# Substitutions in a minibinder against a bacterial acetyltransferase

A phenylalanine on one helix of a bacterial acetyltransferase marked the site studied here, its ring surrounded by charged residues and lying near the edge of a strand. The binder was a 65-residue miniprotein. All structures and binding outcomes below were computed predictions, and none came from an experiment.

Target sequence: MPESFRIREAVPTDAERIAQVLRDAFEEYRGRLDPPSSAHDKTEAVVRRELSDGGAFVAEADGILFGCVFFHPKGDHLYLDRLAVLPSHRGQGVSLRLMEAVEFRARELGQTRVRLSVRLALTSHHAWYARQGYVFHSHGTHAGYTSPTFLVLEKML

Starting binder: MHFHLKDLTKEEYLEAFEELKKRAKEQGNPMLALIVKVGRELFFVYPSSDPDAVWKEMEELAKKN

In silico complex, binder last:
């Protein structure tokens, strides 16, 4: 089937809709992640600031925004953050297209690496990223924890 | 296969589409995509796409910008 949605760069006026997507997409994890996701607290103002720090891509169809991903230049790599797709729009390849948009942006910026973080507890996500060519880089630990809580994965472009 | 429309002729695009179909068949991957950026939008072209129809859509968007 041809794609039924569009992928485009986010603009500042998308910020409230992006904040809502993040809150809605992460609602299923409320009470299930340790530490809790910061997505539950995203506001328009926070998202506007994060957009100015790097940027984002959004997925939309029929005037509805239902997916997003952020990127942040980090000197020697582009950091991919908060890849989110509403449950109602999953299973259509949206996450893959959003990830590829960040990889496209990395190439535009002359970056040869993309990095991302994924919670240790979300093991199905590990397999998905591996199929896209992301490999282990390091472990990470949230503030206040003494053992690793997430993986950092990396793809060479 | 990643392009900006402003740097791409239709002839080059159709050649890239044929290469896409070849690679997708070799890999067994119907989700392999040719990506073309038009302004702020990314178009993903699949082996199953109608490449002339997609080209027309890209041109129309570029004219609106």
């Amino acid at each position: 089937m041809p794609e039924s949605f569009r992928i485009r760069e986010a603009v500042p006026t998308d910020a409230e809709r992006i904040a809502q997507v993040l809150r809605d997409a992460f609602e299923e994890y409320r009470g299930r992640l340790d530490p809790p996701s910061s997505a539950h607290d995203k506001t328009e103002a926070v998202v506007r600031r994060e957009l100015s720090d790097g940027g984002a891509f959004v997925a939309e169809a029929d005037g509805i925004l239902f997916g997003c991903v952020f990127f942040h230049p980090k000197g020697d790599h582009l950091y991919l953050d908060r890849l989110a797709v509403l449950p109602s729009h999953r299973g259509q390849g949206v996450s893959l297209r959003l990830m590829e948009a960040v990889e496209f942006r990395a190439r535009e910026l002359g970056q040869t690496r993309v990095r991302l973080s994924v919670r240790l507890a979300l093991t199905s996500h590990h397999a998905w990223y591996a199929r896209q060519g992301y490999v282990f880089h390091s472990h990470g630990t949230h503030a206040g924890y003494t053992s690793p809580t997430f993986l950092v994965l990396e793809k060479m472009l | 296969m990643h392009f900006h429309l402003k740097d791409l002729t239709k002839e080059e695009y159709l050649e890239a589409f044929e290469e896409l179909k070849k690679r997708a068949k070799e890999q067994g991957n119907p989700m392999l995509a040719l990506i073309v950026k038009v302004g702020r939008e990314l178009f993903f072209v699949y082996p199953s796409s109608d490449p002339d129809a997609v080209w027309k859509e890209m041109e129309e968007l570029a004219k609106k910008n």

In the starting model, binder residues H2, H4, I35, K37 and L42 gathered around that phenylalanine, F104. The backbones of binder R40 and L42 paired with the target's strand at E9 and I7, while binder M31, F44 and Y46 met the target's R97. A script chose the substitutions, and each design was compared with its parent, the best sequence up to that point.

## Design 1: R40G

R40G had a strongly negative predicted effect. In the parent, this loop arginine lay against the target's E9 and V11 and formed a salt bridge with E9. Glycine kept only the backbone hydrogen bond to E9. The lost side-chain contacts, perhaps together with a more flexible loop, probably accounted for the drop.

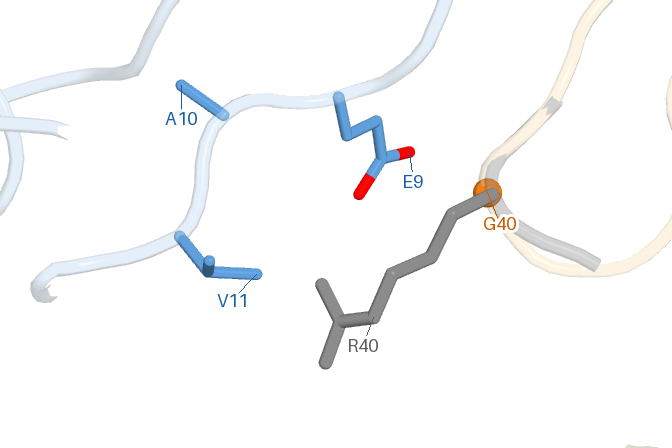
R40G beside target E9, A10 and V11, with the old side chain in gray, the new residue in orange and the target's residues in blue. Only one of the repeated predictions is pictured each time, with dashes for its possible hydrogen bonds; only those that persist from model to model count as bonds in the text.

## Design 2: F44H

For F44H, in the third strand, the predicted effect was negative and large. Phenylalanine had touched the target's E3, I7 and R97. Histidine stayed against R97 and hydrogen-bonded to target E100, but left E3 and I7, and binder E41 no longer rested on target R6. A new polar bond apparently could not replace a hydrophobic ring over I7.

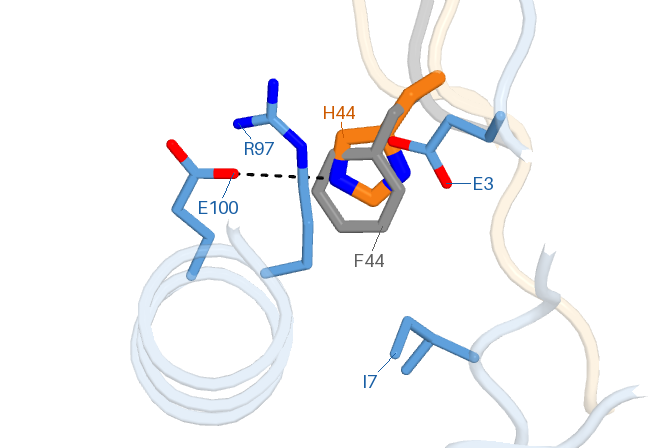
F44H with target E3, I7, R97 and E100.

## Design 3: H2N and M31Q

Together, H2N and M31Q had a positive predicted effect, and both were carried forward. In the first strand, asparagine kept the contact with target F104 but gave up histidine's contact and hydrogen bond with target R107. Loop residue 31 made the same backbone hydrogen bond to target R97 as before. These contacts did not explain the gain, and neither substitution could be credited alone.

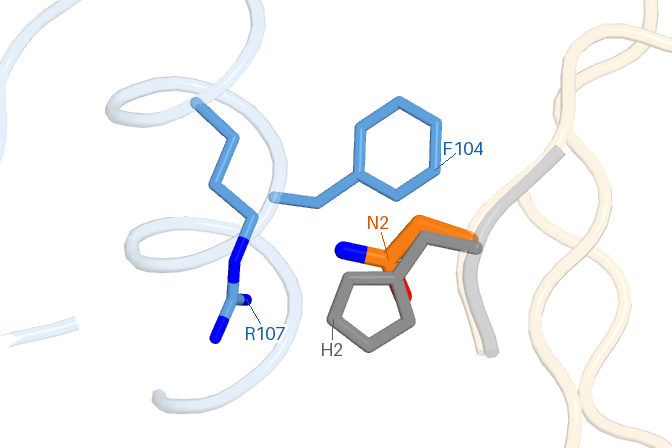
H2N near target F104 and R107.

## Design 4: K37R

The predicted effect of K37R was positive, making this the new parent. Like lysine, the second-strand arginine bridged the target's E9 and E108 and lay on F104, close to the like charge of R105. Elsewhere, binder F44 gained contact with target E100 and binder H4 left target F104. Arginine's broad, flat charged group may have spanned the two carboxylates better, although its partners were unchanged.

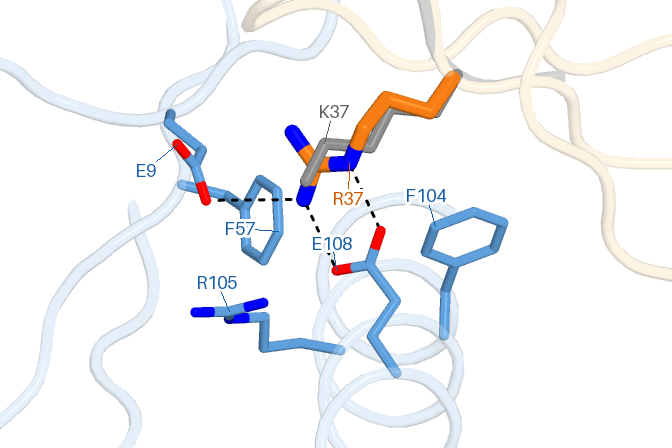
K37R among target E9, F57, F104, R105 and E108.

## Design 5: N2D and L42A

Combining N2D with L42A gave a strongly negative predicted effect, and the binder could no longer be placed reliably. In the parent, N2 touched target F104, while third-strand L42 sat against the target's F57, A101 and F104. Alanine would leave much of that hydrophobic patch uncovered. This was a plausible cause, but it was not separated from the new charge at position 2.

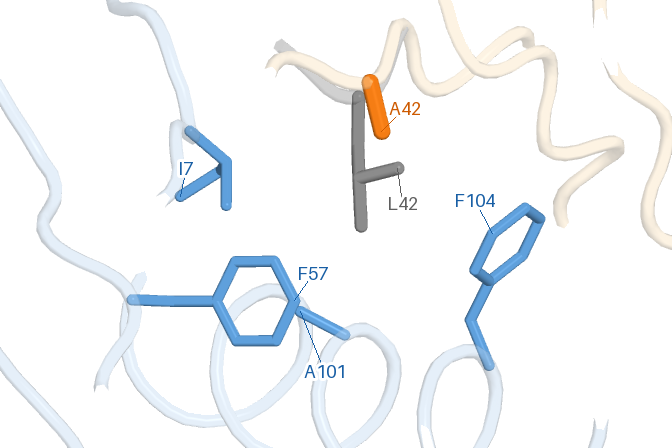
L42A laid onto the parent's pose, with target I7, F57, A101 and F104.

## Design 6: H4F

H4F was sharply negative in its predicted effect. The first-strand histidine had both touched and hydrogen-bonded to the target's E108. Phenylalanine kept the contact but could not make the bond, and extra packing between binder R37 and target E9 did not compensate. The carboxylate of E108 seemed to need a polar partner here.

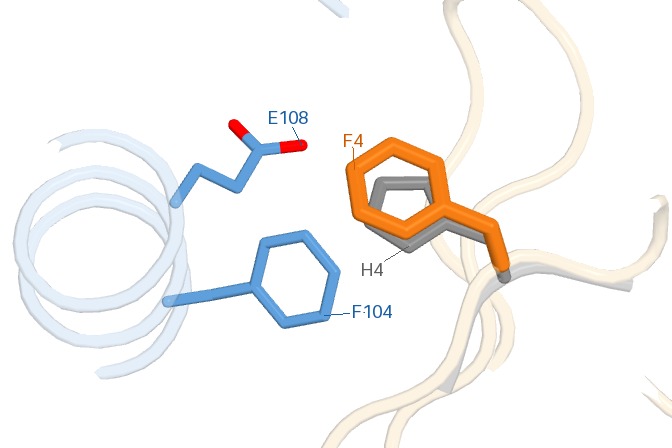
H4F next to target F104 and E108.

## Design 7: A33K and F44N

A large negative predicted effect followed from A33K with F44N. Loop residue 33, previously without a steady contact, gained a salt bridge to target E100, and binder L42 gained a backbone hydrogen bond to target R97. However, N44 touched only R97, losing the target's I7 and E100, and binder Y46 let go of R97. The loss of I7 echoed F44H, suggesting that the ring mattered, though the lysine may have contributed.

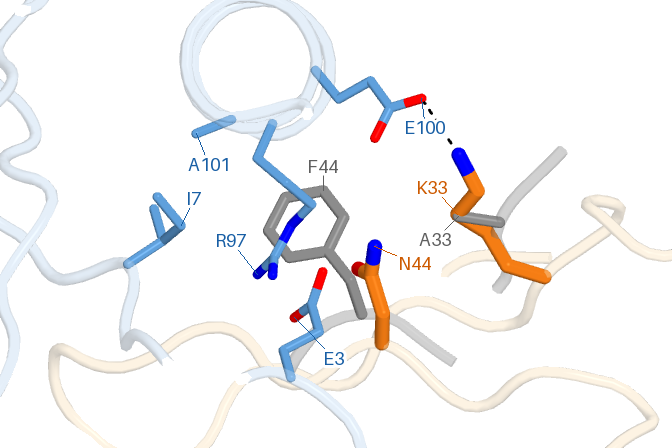
F44N and A33K with target E3, I7, R97, E100 and A101.

## Design 8: Y46D

With Y46D the predicted effect was positive, and the substitution joined the parent. The loop tyrosine had leaned on the target's R97 and hydrogen-bonded to it, whereas aspartate formed a salt bridge with it. Pairing a full negative charge with that arginine apparently outweighed both the lost ring and the nearby like charge of target E3.

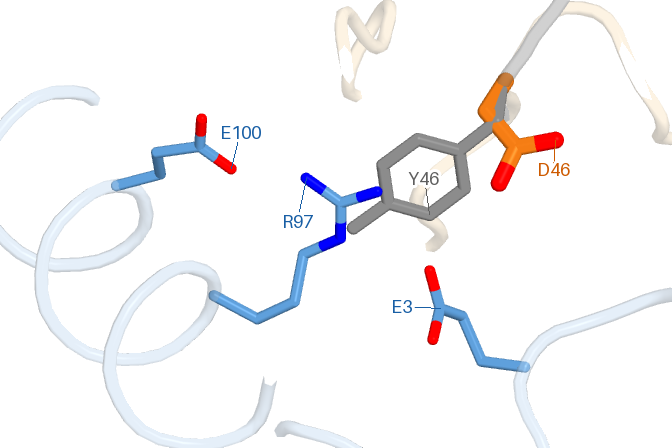
Y46D near target E3, R97 and E100.

## Design 9: N2E

N2E had an essentially neutral predicted effect and was not kept. Glutamate preserved the contact with target F104 and reached target R107, forming a salt bridge. An ion pair on a surface may barely repay the cost of shedding water, which could explain why this one added nothing evident.

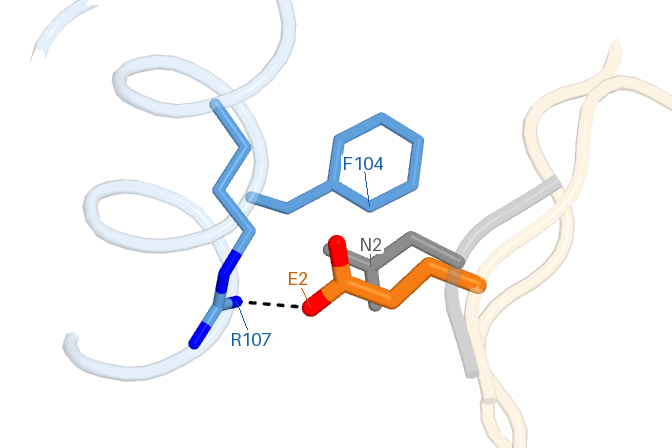
N2E beside target F104 and R107.

## Design 10: E41R

The charge reversal E41R made little predicted difference, so the parent stood. The third-strand glutamate had formed a salt bridge with the target's R6. Arginine still lay against R6 despite their like charges and paired with target E3 instead. Binder R40 lost its salt bridge to target E9, while binder D46 was no longer close to E3. These changes may have offset one another, or each may have mattered little.

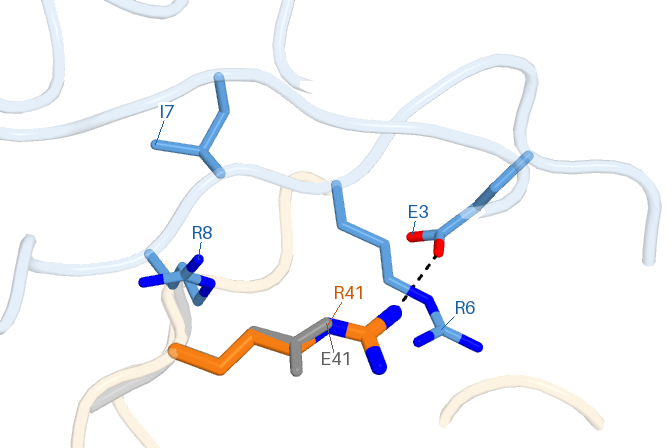
E41R with target E3, R6, I7 and R8.

## Design 11: Q31E

The predicted effect of Q31E was negligible, and glutamine stayed. Both residues touched the target's L96 and made a backbone hydrogen bond to its R97, neither of which required a particular charge. Binder R40 again lost its salt bridge to target E9 at no clear cost, suggesting that this ion pair was not the whole of its contribution.

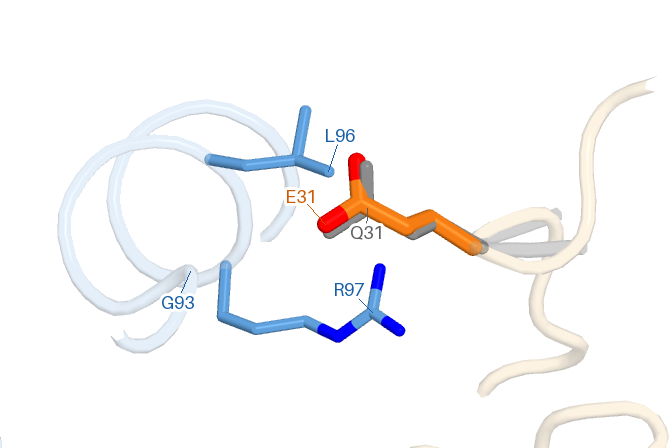
Q31E near target G93, L96 and R97.

## Design 12: A33R and E41D

A33R paired with E41D had a negative predicted effect. R33 formed a salt bridge with target E100 but pressed against the like-charged target R97. Binder Q31 lost its hold on the target's L96 and R97, and binder D46 lost its salt bridge to R97. D41 kept the ion pair with target R6, though not the packing. Disruption around R97 seemed the likelier cause, but the substitutions were not tested separately.

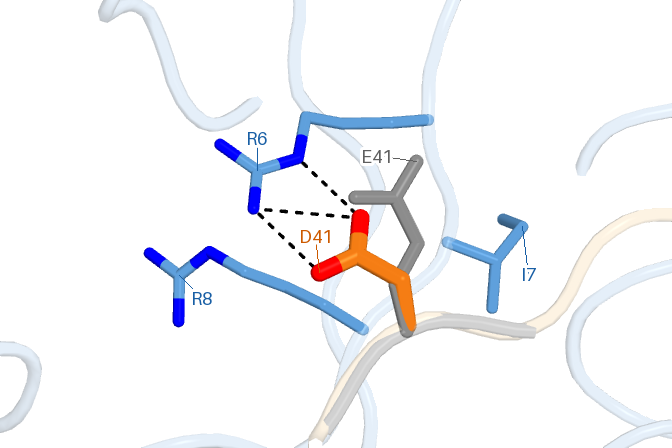
E41D alongside target R6, I7 and R8.

## Design 13: R40I

For R40I the predicted effect was strongly negative, with no dependable bound arrangement. The parent's arginine had combined a backbone hydrogen bond and a salt bridge to target E9 with contact to target V11. Isoleucine is shorter, uncharged and branched next to the backbone, and any of these features might have unsettled the loop.

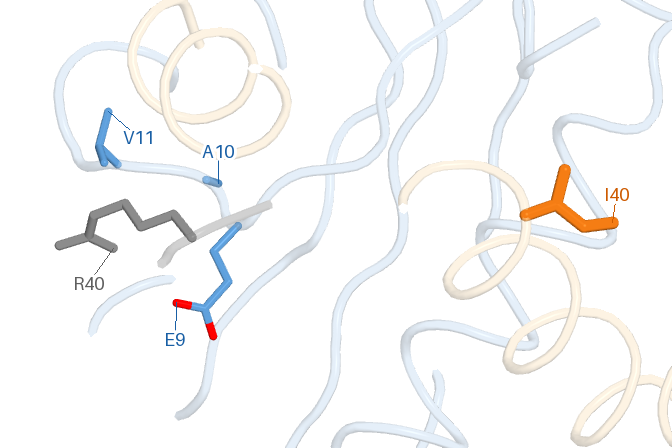
R40I superimposed on the parent's pose, with target E9, A10 and V11.

## Design 14: F3Y

F3Y left predicted binding about where it was and was not carried forward. With either ring, this first-strand residue only grazed the target's F104. The added hydroxyl found no target partner, consistent with a position that took little direct part in the interface.

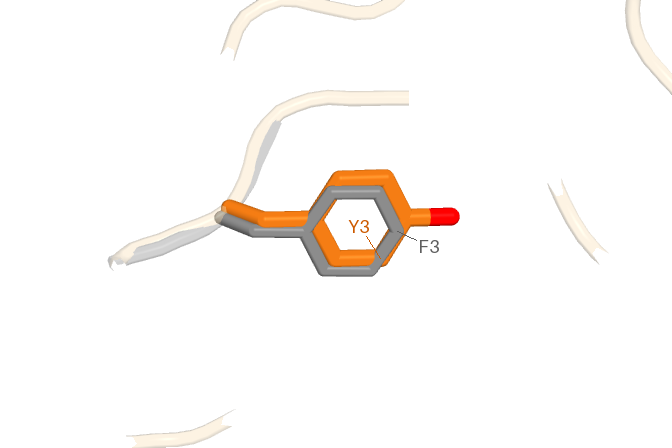
F3Y, with no target residue near enough to be drawn.

## Design 15: E41V

A neutral predicted effect came from E41V, and the parent was retained. Valine still rested on the target's R6 but could not form the salt bridge. Either that bridge was worth little, or valine's preference for strands made up for it.

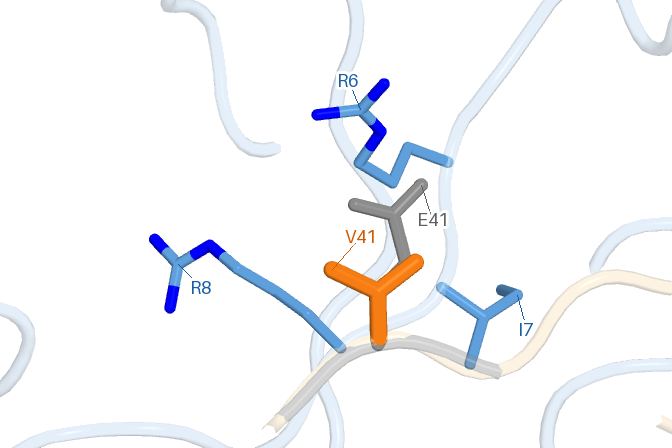
E41V beside target R6, I7 and R8.

## Design 16: Q31L and A33G

The joint predicted effect of Q31L and A33G was negative. Residue 31 lost its contact with target L96 and its backbone bond to target R97, and residue 33 lost its faint touch on R97. Binder H4 shifted its packing from target E108 to F104, and binder R40 lost its salt bridge to target E9. Glycine may have loosened the loop, or leucine may have repositioned it.

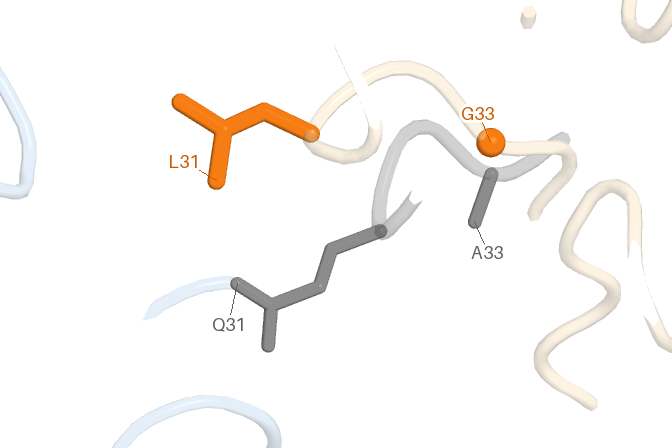
Q31L and A33G, with the parent laid onto the new pose and no target residue close enough to be drawn.

## Design 17: R40L

R40L produced a large negative predicted effect. The model gave no trustworthy placement, so the fate of the contacts with the target's E9 and V11 could not be read. Because leucine is not branched next to the backbone, branching alone could not explain the losses here. The glycine, isoleucine and leucine results together pointed to a need for arginine's reach or polar tip.

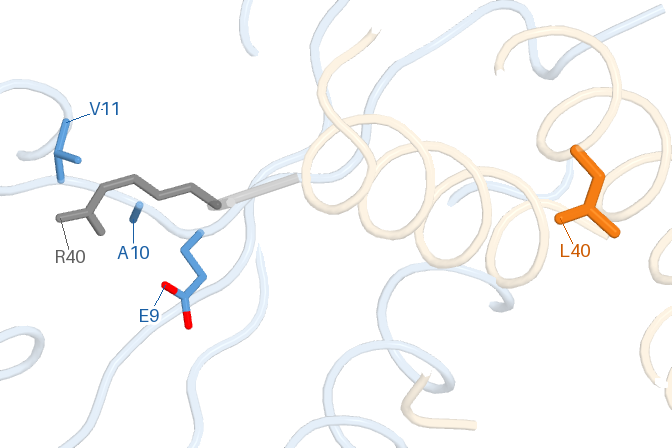
R40L placed on the parent's pose, with target E9, A10 and V11.

## Design 18: E41A

E41A had no appreciable predicted effect, and glutamate was kept. Alanine gave up the packing and salt bridge with target R6 and merely brushed the target's R6, I7 and R8. Together with the arginine and valine results, this suggested that the side chain at position 41 was largely dispensable.

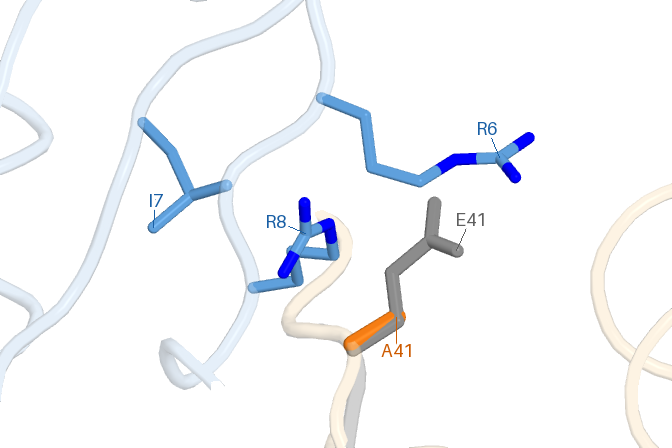
E41A near target R6, I7 and R8.

## Design 19: A33D

The predicted effect of A33D was negative. Where alanine had hardly reached the target's R97, aspartate formed a salt bridge with it, but also sat near the like charge of target E100. Binder Q31 lost its contacts with the target's L96 and R97, and binder R40 lost its salt bridge to target E9. Residue 31 had also detached in designs 12 and 16, so alanine may have helped keep this loop seated.

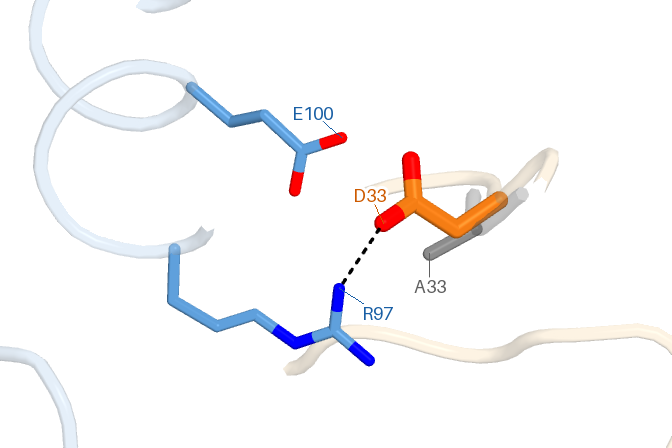
A33D with target R97 and E100.

## The resulting binder

The best sequence was design 8, which carried H2N, M31Q, K37R and Y46D. Its predicted binding was far better than that of the starting binder, and its interface was modelled with confidence. In that model, binder S48 also made a backbone hydrogen bond with target M1, and binder V54 touched target P2.

Final binder: MNFHLKDLTKEEYLEAFEELKKRAKEQGNPQLALIVRVGRELFFVDPSSDPDAVWKEMEELAKKN

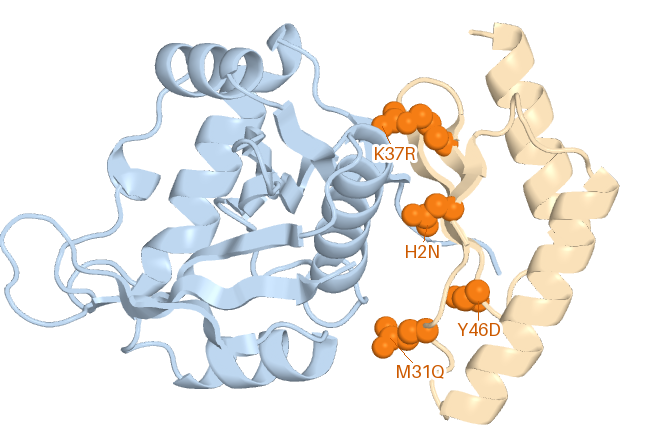
The whole final complex, with the target in pale blue, the binder in pale orange and the side chains that differ from the start as orange spheres.

## What this target wants from a binder

The predictions favored a binder that paired its backbone with the target's I7 and E9 and covered the neighboring hydrophobic surface. Binder L42 lay on the target's F57, A101 and F104, binder I35 on F104, and binder F44 on I7 and R97. Every design that replaced L42 or F44 fared far worse, although only F44H isolated such a change.

Around that core, the predictions favored specific polar side chains on the binder: arginine at 40 by target E9 and V11, arginine at 37 between target E9 and E108, a hydrogen-bonding histidine at 4 for E108, and aspartate at 46 for target R97. Asparagine at binder position 2 and glutamine at 31 helped as a pair, and each could become glutamate with little change. Position 41 tolerated very different side chains, and position 3 accepted tyrosine.

The predictions disfavored glycine or aliphatic residues at binder position 40, phenylalanine at 4 and polar replacements at 44. Alanine was best left at 33, where a charge of either sign risked meeting its like in the target's R97 or E100. An added salt bridge did not by itself improve predicted binding, and the designs that gained one while detaching a neighboring loop residue all fared worse.